Student: The target is a BTB_2 domain-containing protein from Strongyloidea, possibly just one domain of it: MSVVMLLIGAGDTVLKLNIGGMSFRIRMTSLFSRTEGERLVCLAQLDHDRRVNASDAFLMDSEEYYFERSSFLFDAIFKYYATGQLHRPLDICPQEFANELTFWKIPDKVMSSCCWRGYNQL

The starting design is an 83-residue minibinder: SDFAEAVRLVRLVFKLMMELAESIDNGAPPSVLRDLVRRLEETFEEWKKYSDNPSLIRNVKRKIKDLKGNAAEAIAALEAAAQ

A model of the two together, with the target as the first chain:
């Protein structure tokens, strides 16, 4: 068994989020392996009290840090952390997606080339 | 700022952990493995000054301990074979 596989497969903490009513869990390894998205990287390094102050609420029952943002648009951002690839959702306002990228501190240069058509008009 | 430095350092810790794991798997020379261990430990200690998350620090410390053990085994095997 390779050491890389052991490192990736070792017990890993997750950042538990609730975005607009939907639960998301991001492994610390995935979170810290991306070069962008400083808002969540900063959040992950704060203790609980500071995380509560940096989020919109803390949901006691599920132990999730809540942000009143679009869960649908955040799904693309979650996949960026999970896979390293950022794709723009179909049938959405490009400005709304750009606003979410700005909030999550992901520059639009990260977006995959297949998704640039129409987006650069912003 | 302290947040900007914390971000830079945690990303560097994870990059070095991955580089060390890859170097062990690829049979890198003992000098390379020793250098990566040294850089990883130095970066980890510096990062701890900025992180407020004890659970995260504890998890990363455990990963580093495991990697150091794997590196030591690899170094011992390589040096024995060179005799």
């Amino acid at each position: 068994m390779s050491v890389v596989m052991l490192l990736i497969g070792a017990g890993d903490t997750v950042l538990k989020l609730n975005i607009g009513g939907m639960s998301f869990r991001i492994r610390m390894t995935s979170l810290f392996s991306r070069t962008e998205g400083e808002r969540l990287v900063c959040l992950a390094q704060l203790d609980h009290d500071r995380r509560v102050n940096a989020s919109d609420a803390f949901l006691m029952d599920s132990e999730e840090y809540y942000f009143e943002r679009s869960s649908f648009l955040f799904d693309a951002i979650f996949k960026y952390y999970a896979t390293g690839q950022l794709h723009r959702p179909l049938d959405i306002c490009p400005q709304e997606f750009a606003n979410e990228l700005t909030f999550w501190k992901i520059p639009d240069k990260v977006m995959s080339s297949c998704c640039w058509r129409g987006y650069n008009q912003l | 700022s302290d947040f900007a430095e914390a971000v830079r350092l945690v990303r560097l810790v994870f990059k070095l952990m991955m580089e060390l794991a890859e170097s062990i798997d690829n049979g890198a020379p003992p000098s390379v493995l020793r250098d990566l261990v040294r850089r990883l430990e130095e970066t980890f200690e510096e990062w701890k000054k900025y992180s407020d998350n004890p659970s995260l620090i504890r998890n990363v410390k455990r990963k580093i301990k495991d990697l150091k053990g794997n590196a030591a085994e690899a170094i011992a095997a390589l040096e024995a074979a060179a005799q």

Where do they meet?

Tutor: Binder helix 1 lies across three largely hydrophobic target patches: V3, V4 and L7; T29 and F32; and V41, C42 and L46. Helix 2 and the following loop reach target Q45 and R50, while helix 3 meets the target's G11 to T13 loop. All structures and outcomes here are computed, not measured in an assay. Each step changes the reference, the best binder so far.

Student: Does R11S with A21N and N53S improve affinity?

Tutor: No, predicted affinity drops sharply. Binder R11 forms a salt bridge with target E38 and hydrogen bonds to the backbone of R34 to E36. Binder A21 rests on target V3 and V4, and binder N53 bonds to target A44's backbone. The variant cannot be placed reliably, but the serines may be too short for those bonds.

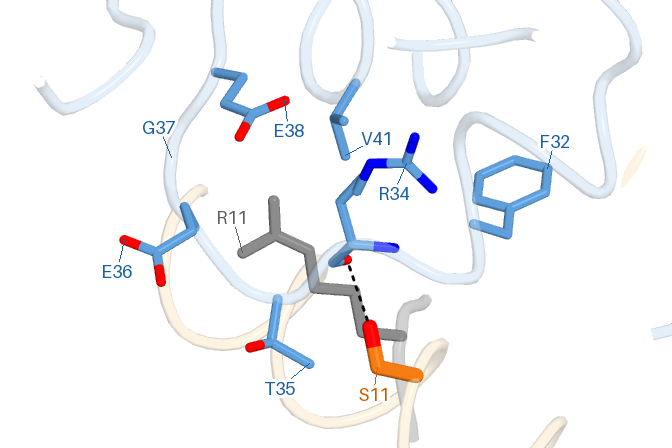
R11S beside target R34, T35, E36 and E38, with the old side chain gray, the new one orange and target residues blue. These views use one predicted model apiece and draw its polar contacts as dashes; the discussion ignores those that don't recur across predictions.

Student: With E22L, D25Y and N53Q, would the binder hold on more firmly?

Tutor: No, far less firmly, by prediction, and its position becomes uncertain. Binder E22 touches target V4, and binder D25 hydrogen bonds to the backbone of target V3 and V4. Aspartate suits the exposed amides at a helix's start, which tyrosine probably cannot cap, though the other changes may also matter.

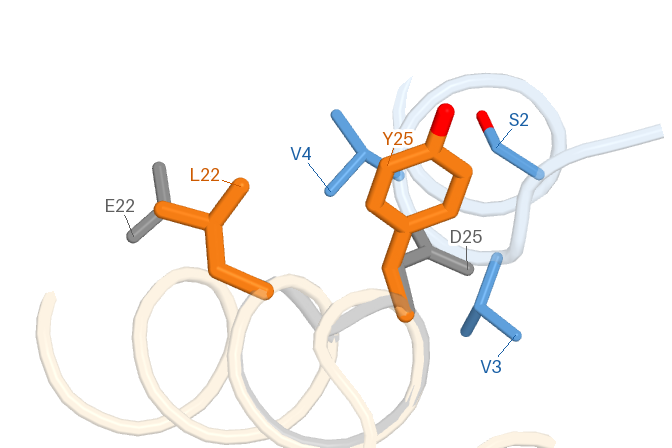
D25Y and E22L, overlaid on the reference pose, near target S2, V3 and V4.

Student: Give a verdict on A21V with W47N: tighter, looser or the same?

Tutor: Much looser is the prediction, with no dependable pose. Valine may crowd target V3 and V4 where alanine fits, and asparagine may lose the hydrogen bond from binder W47 to target Q45.

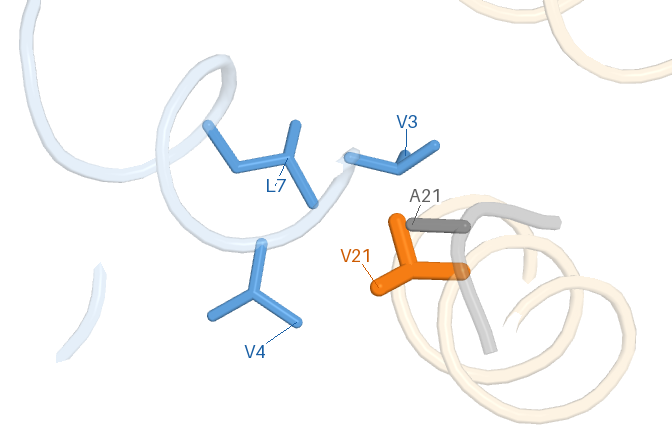
A21V beside target V3, V4 and L7.

Student: Might F14Y, M17K and N59D make it bind more poorly?

Tutor: Yes, much poorer binding is expected. Binder F14 lies against target T29 and F32, binder M17 covers target L7, and binder N59 bonds to target G11's backbone. The new contacts are unresolved, but lysine would bring charge to a greasy patch, and aspartate lacks asparagine's hydrogen bond donor.

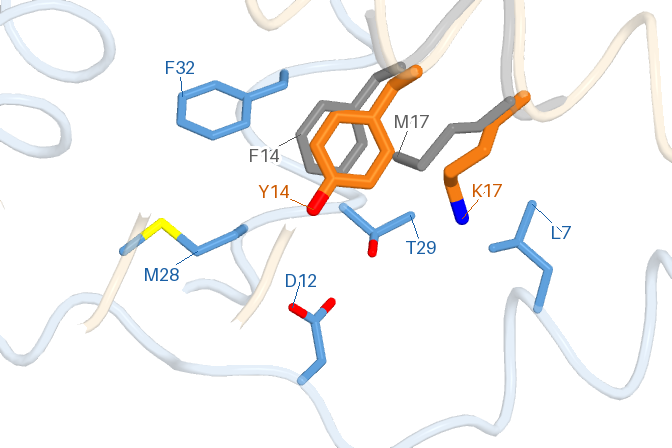
F14Y and M17K, overlaid on the reference pose, near target L7, T29 and F32.

Student: Do F14Y, M18L and K61E improve affinity?

Tutor: Yes, predicted affinity improves, and all three enter the reference. Binder Y14 keeps target T29 and F32 and adds M28. Binder L18 keeps target L7 while trading V4 for T29. Binder position 61 has no lasting contact either way. Better packing midway along helix 1 is plausible, though no change is isolated.

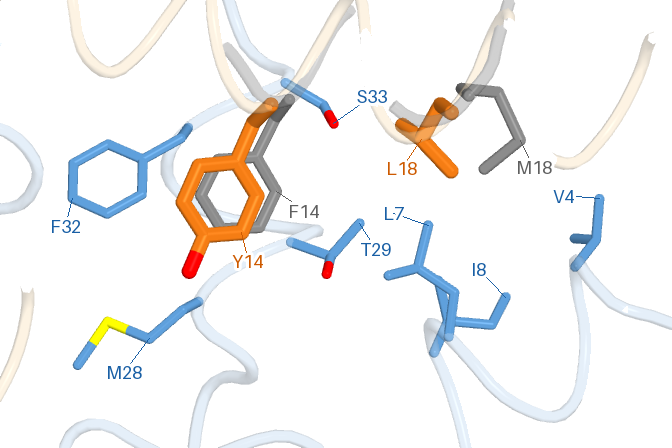
F14Y and M18L among target V4, L7, M28, T29 and F32.

Student: Would L12E and N70L give a firmer hold?

Tutor: Yes, a firmer one is predicted, and both carry forward. Binder position 70, on helix 3, touches target V3 before and after, and leucine may suit that nonpolar neighbour better. Binder position 12 makes no regular contact, so any contribution from it is unexplained.

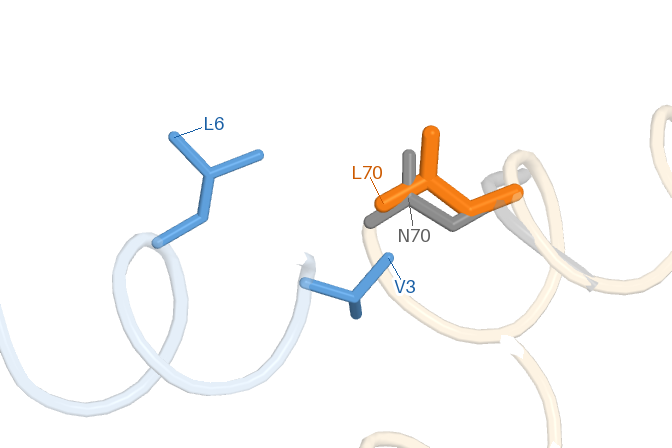
N70L near target V3 and L6.

Student: Tighter, looser or the same with F3L, E22R and R58K?

Tutor: Looser, as modelled, so the reference stays. Binder L3 keeps target C42 and L46 but loses Q45, and binder R22 only grazes target V4, where glutamate rests against it. Binder position 58 stays clear of the interface. Thinner packing at either end of helix 1 could be responsible.

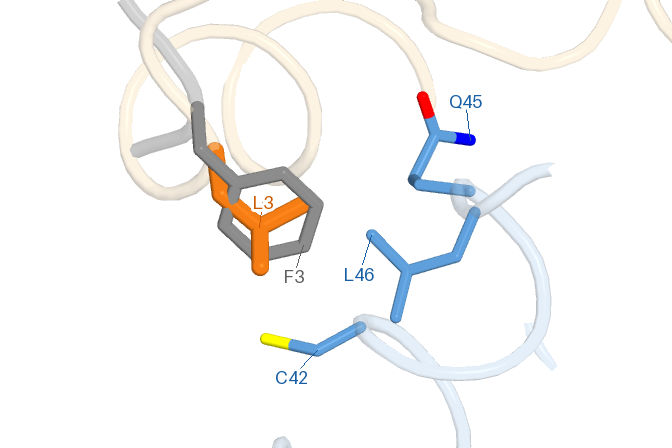
F3L beside target C42, Q45 and L46.

Student: Should we expect poorer binding from I24M with N59H?

Tutor: Yes, far poorer binding is predicted. Binder M24 touches target V3 as isoleucine does, and binder H59 keeps a hydrogen bond to target T13 while adding packing against D12 and T13. These contacts don't explain so large a loss.

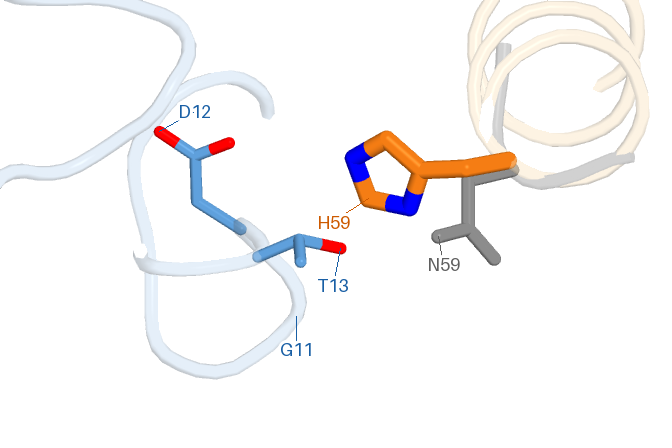
N59H beside target G11, D12 and T13.

Student: Does affinity improve with S51N and N53S?

Tutor: No, computed affinity falls steeply, leaving no trustworthy pose. In the reference's loop, S51 bonds to target Q45, while binder N53 bonds to the backbone of target Q45 and L46. The replacements remain polar, so these bonds may depend on exact side chain length.

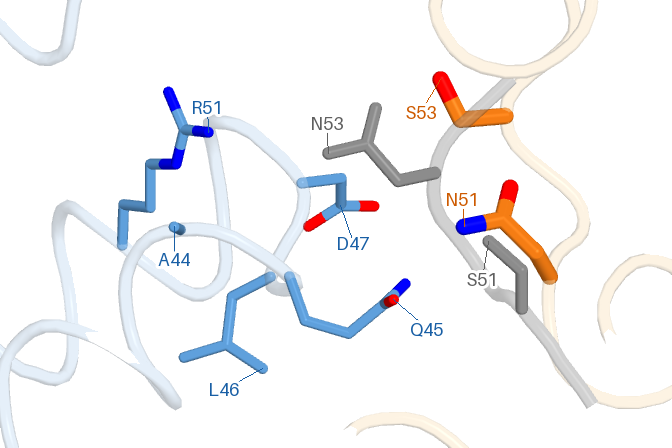
N53S and S51N, overlaid on the reference pose, near target A44, Q45, L46 and D47.

Student: With F3L and P54Y, would it hold more firmly?

Tutor: Yes, more firmly, by prediction, and this becomes the reference. Binder L3 here retains target C42, Q45 and L46, while neither proline nor tyrosine at binder position 54 steadily touches the target. Binder R11 gains a salt bridge to target E38, and binder N53 a bond to target A44's backbone. Replacing proline might let the neighbouring loop settle, but either change could contribute.

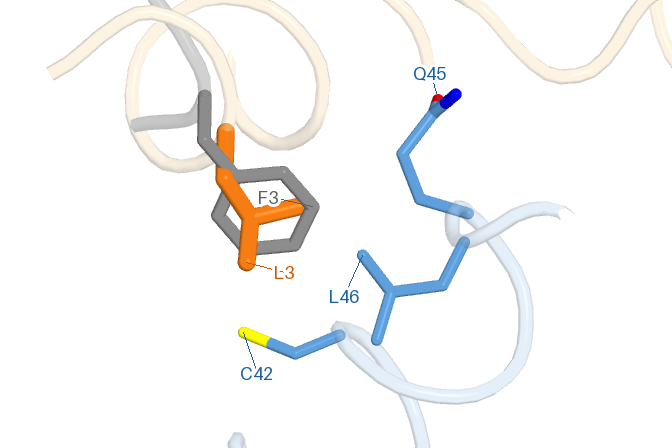
F3L with target C42, Q45 and L46.

Student: What is the verdict on R11N with I24L?

Tutor: Looser, as computed. Binder N11 still bonds to target R34's backbone and now touches E36, but loses the E38 salt bridge and packing against F32, T35 and V41. Binder L24 still meets target V3. Losing arginine's reach and charge is the likelier cause.

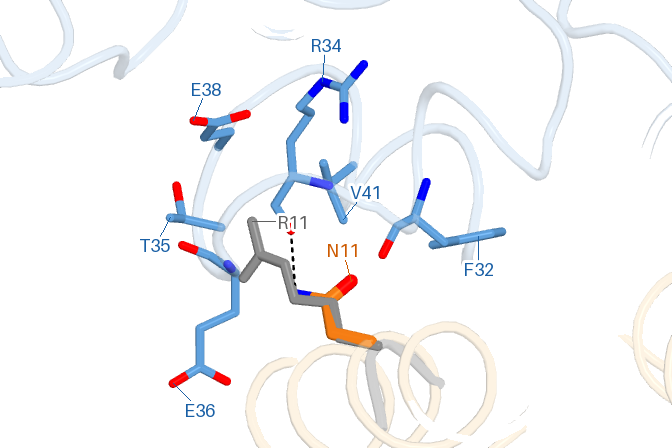
R11N among target F32, R34, T35, E36, E38 and V41.

Student: Might the Y14R and D25S variant bind more poorly?

Tutor: Yes, it is expected to bind much more poorly, and its placement is unclear. Arginine would put charge where the ring covers target M28, T29 and F32, and serine may cap the backbone of target V3 and V4 less well than aspartate.

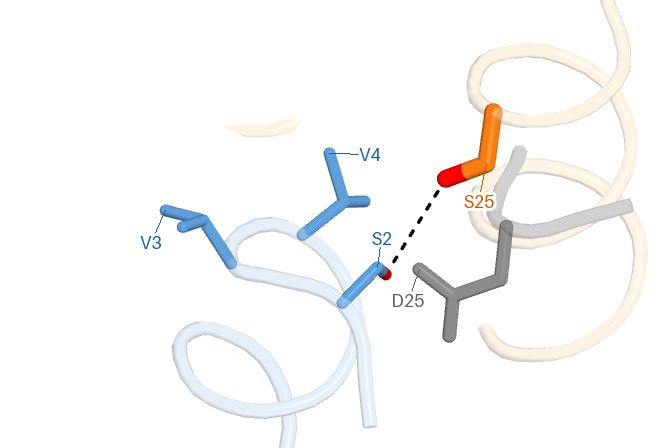
D25S beside target S2, V3 and V4.

Student: Do L3P, N53L and L67E raise affinity?

Tutor: No, predicted affinity drops greatly, with no reliable structure to inspect. Proline may give up packing on target C42, Q45 and L46. Leucine's side chain cannot replace binder N53's bonds to the backbone of target A44 to L46. Glutamate adds charge where binder L67 brushes target V3 and L7.

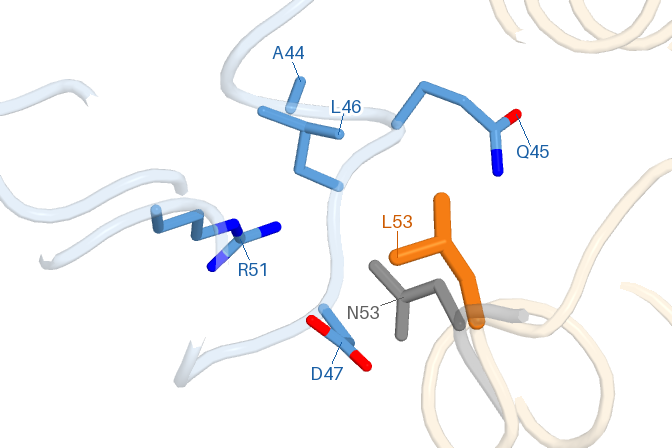
N53L, overlaid on the reference pose, near target A44, Q45, L46 and D47.

Student: Would L3Y, I24V and W47T strengthen the hold?

Tutor: No, the modelled hold is far weaker and the pose doubtful. Threonine probably cannot reach target Q45, which binder W47 both touches and bonds to. Valine offers target V3 less surface, and tyrosine may fit awkwardly by target C42 and L46.

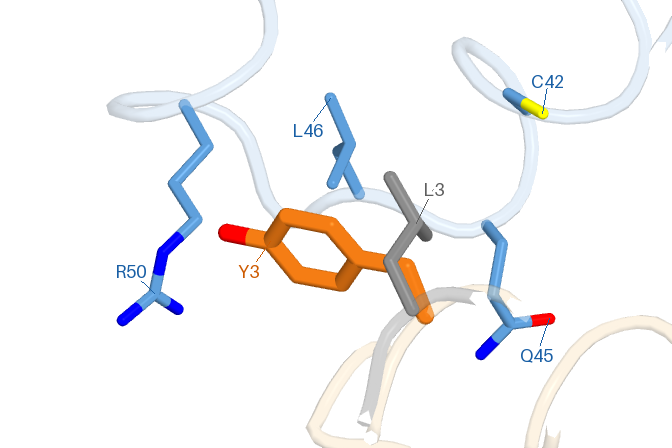
L3Y near target C42, Q45, L46 and R50.

Student: Y14F with N59S: tighter, looser or the same?

Tutor: About the same, by prediction, so the reference stands. Either ring covers target M28, T29 and F32, suggesting the hydroxyl is dispensable. Binder position 59 only skims the target loop around T13 in both designs.

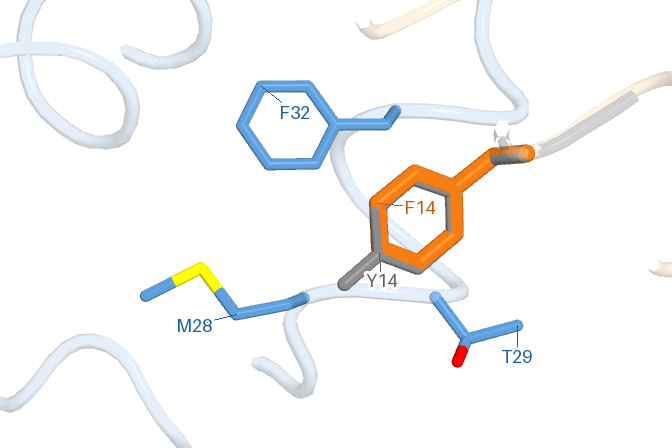
Y14F beside target M28, T29 and F32.

Student: Might L3E with D52T bind more poorly?

Tutor: Yes, much poorer binding is expected. Binder E3 keeps target L46 but loses C42 and Q45. Binder T52 has a hydrogen bond to target R50 in place of aspartate's salt bridge. Lost packing and lost charge pairing may both count.

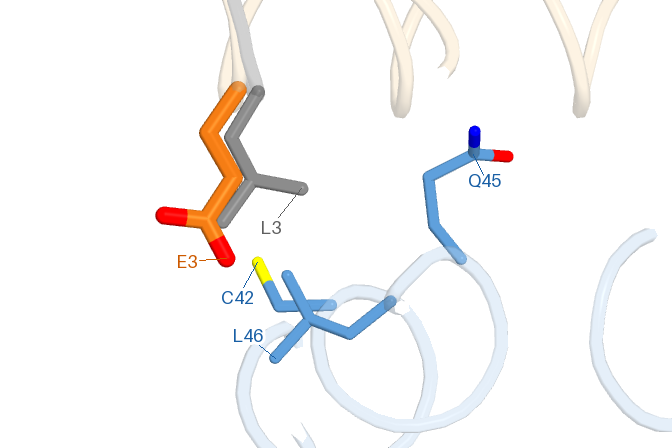
L3E beside target C42, Q45 and L46.

Student: Which design is best overall?

Tutor: The one carrying F3L, L12E, F14Y, M18L, P54Y, K61E and N70L, with a confidently modelled interface and far better predicted binding than the start: SDLAEAVRLVREVYKLMLELAESIDNGAPPSVLRDLVRRLEETFEEWKKYSDNYSLIRNVERKIKDLKGLAAEAIAALEAAAQ

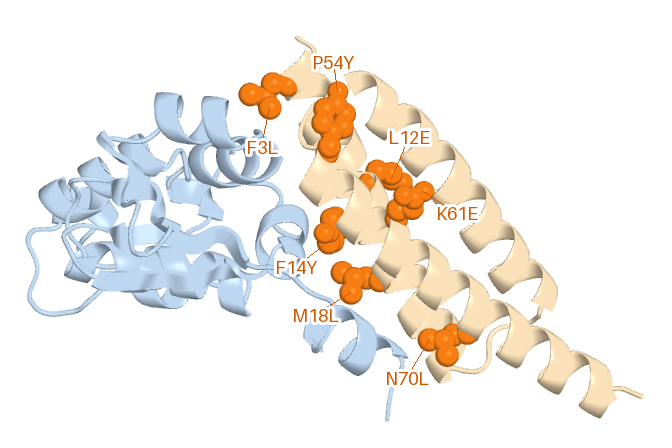
The final complex, with the target pale blue, the binder pale orange and side chains that differ from the start as orange spheres.

Student: What does this target want from a binder?

Tutor: The predictions favor a hydrophobic face held by polar anchors, though every step combines changes, so individual roles are inferred. That face has binder L3 against target C42 and L46, tyrosine or phenylalanine at binder 14 over target M28, T29 and F32, and binder M17, L18, a small A21, I24 and L70 around target V3, V4 and L7.

The favored anchors are binder R11 for target E38 and the nearby backbone, binder D25 for the backbone of target V3 and V4, binder W47 and S51 for target Q45, binder D52 for target R50, and binder N53 for the backbone of target A44 to L46. The predictions argue against resizing these anchors, enlarging binder A21, or putting charge at binder positions 3, 14 or 17.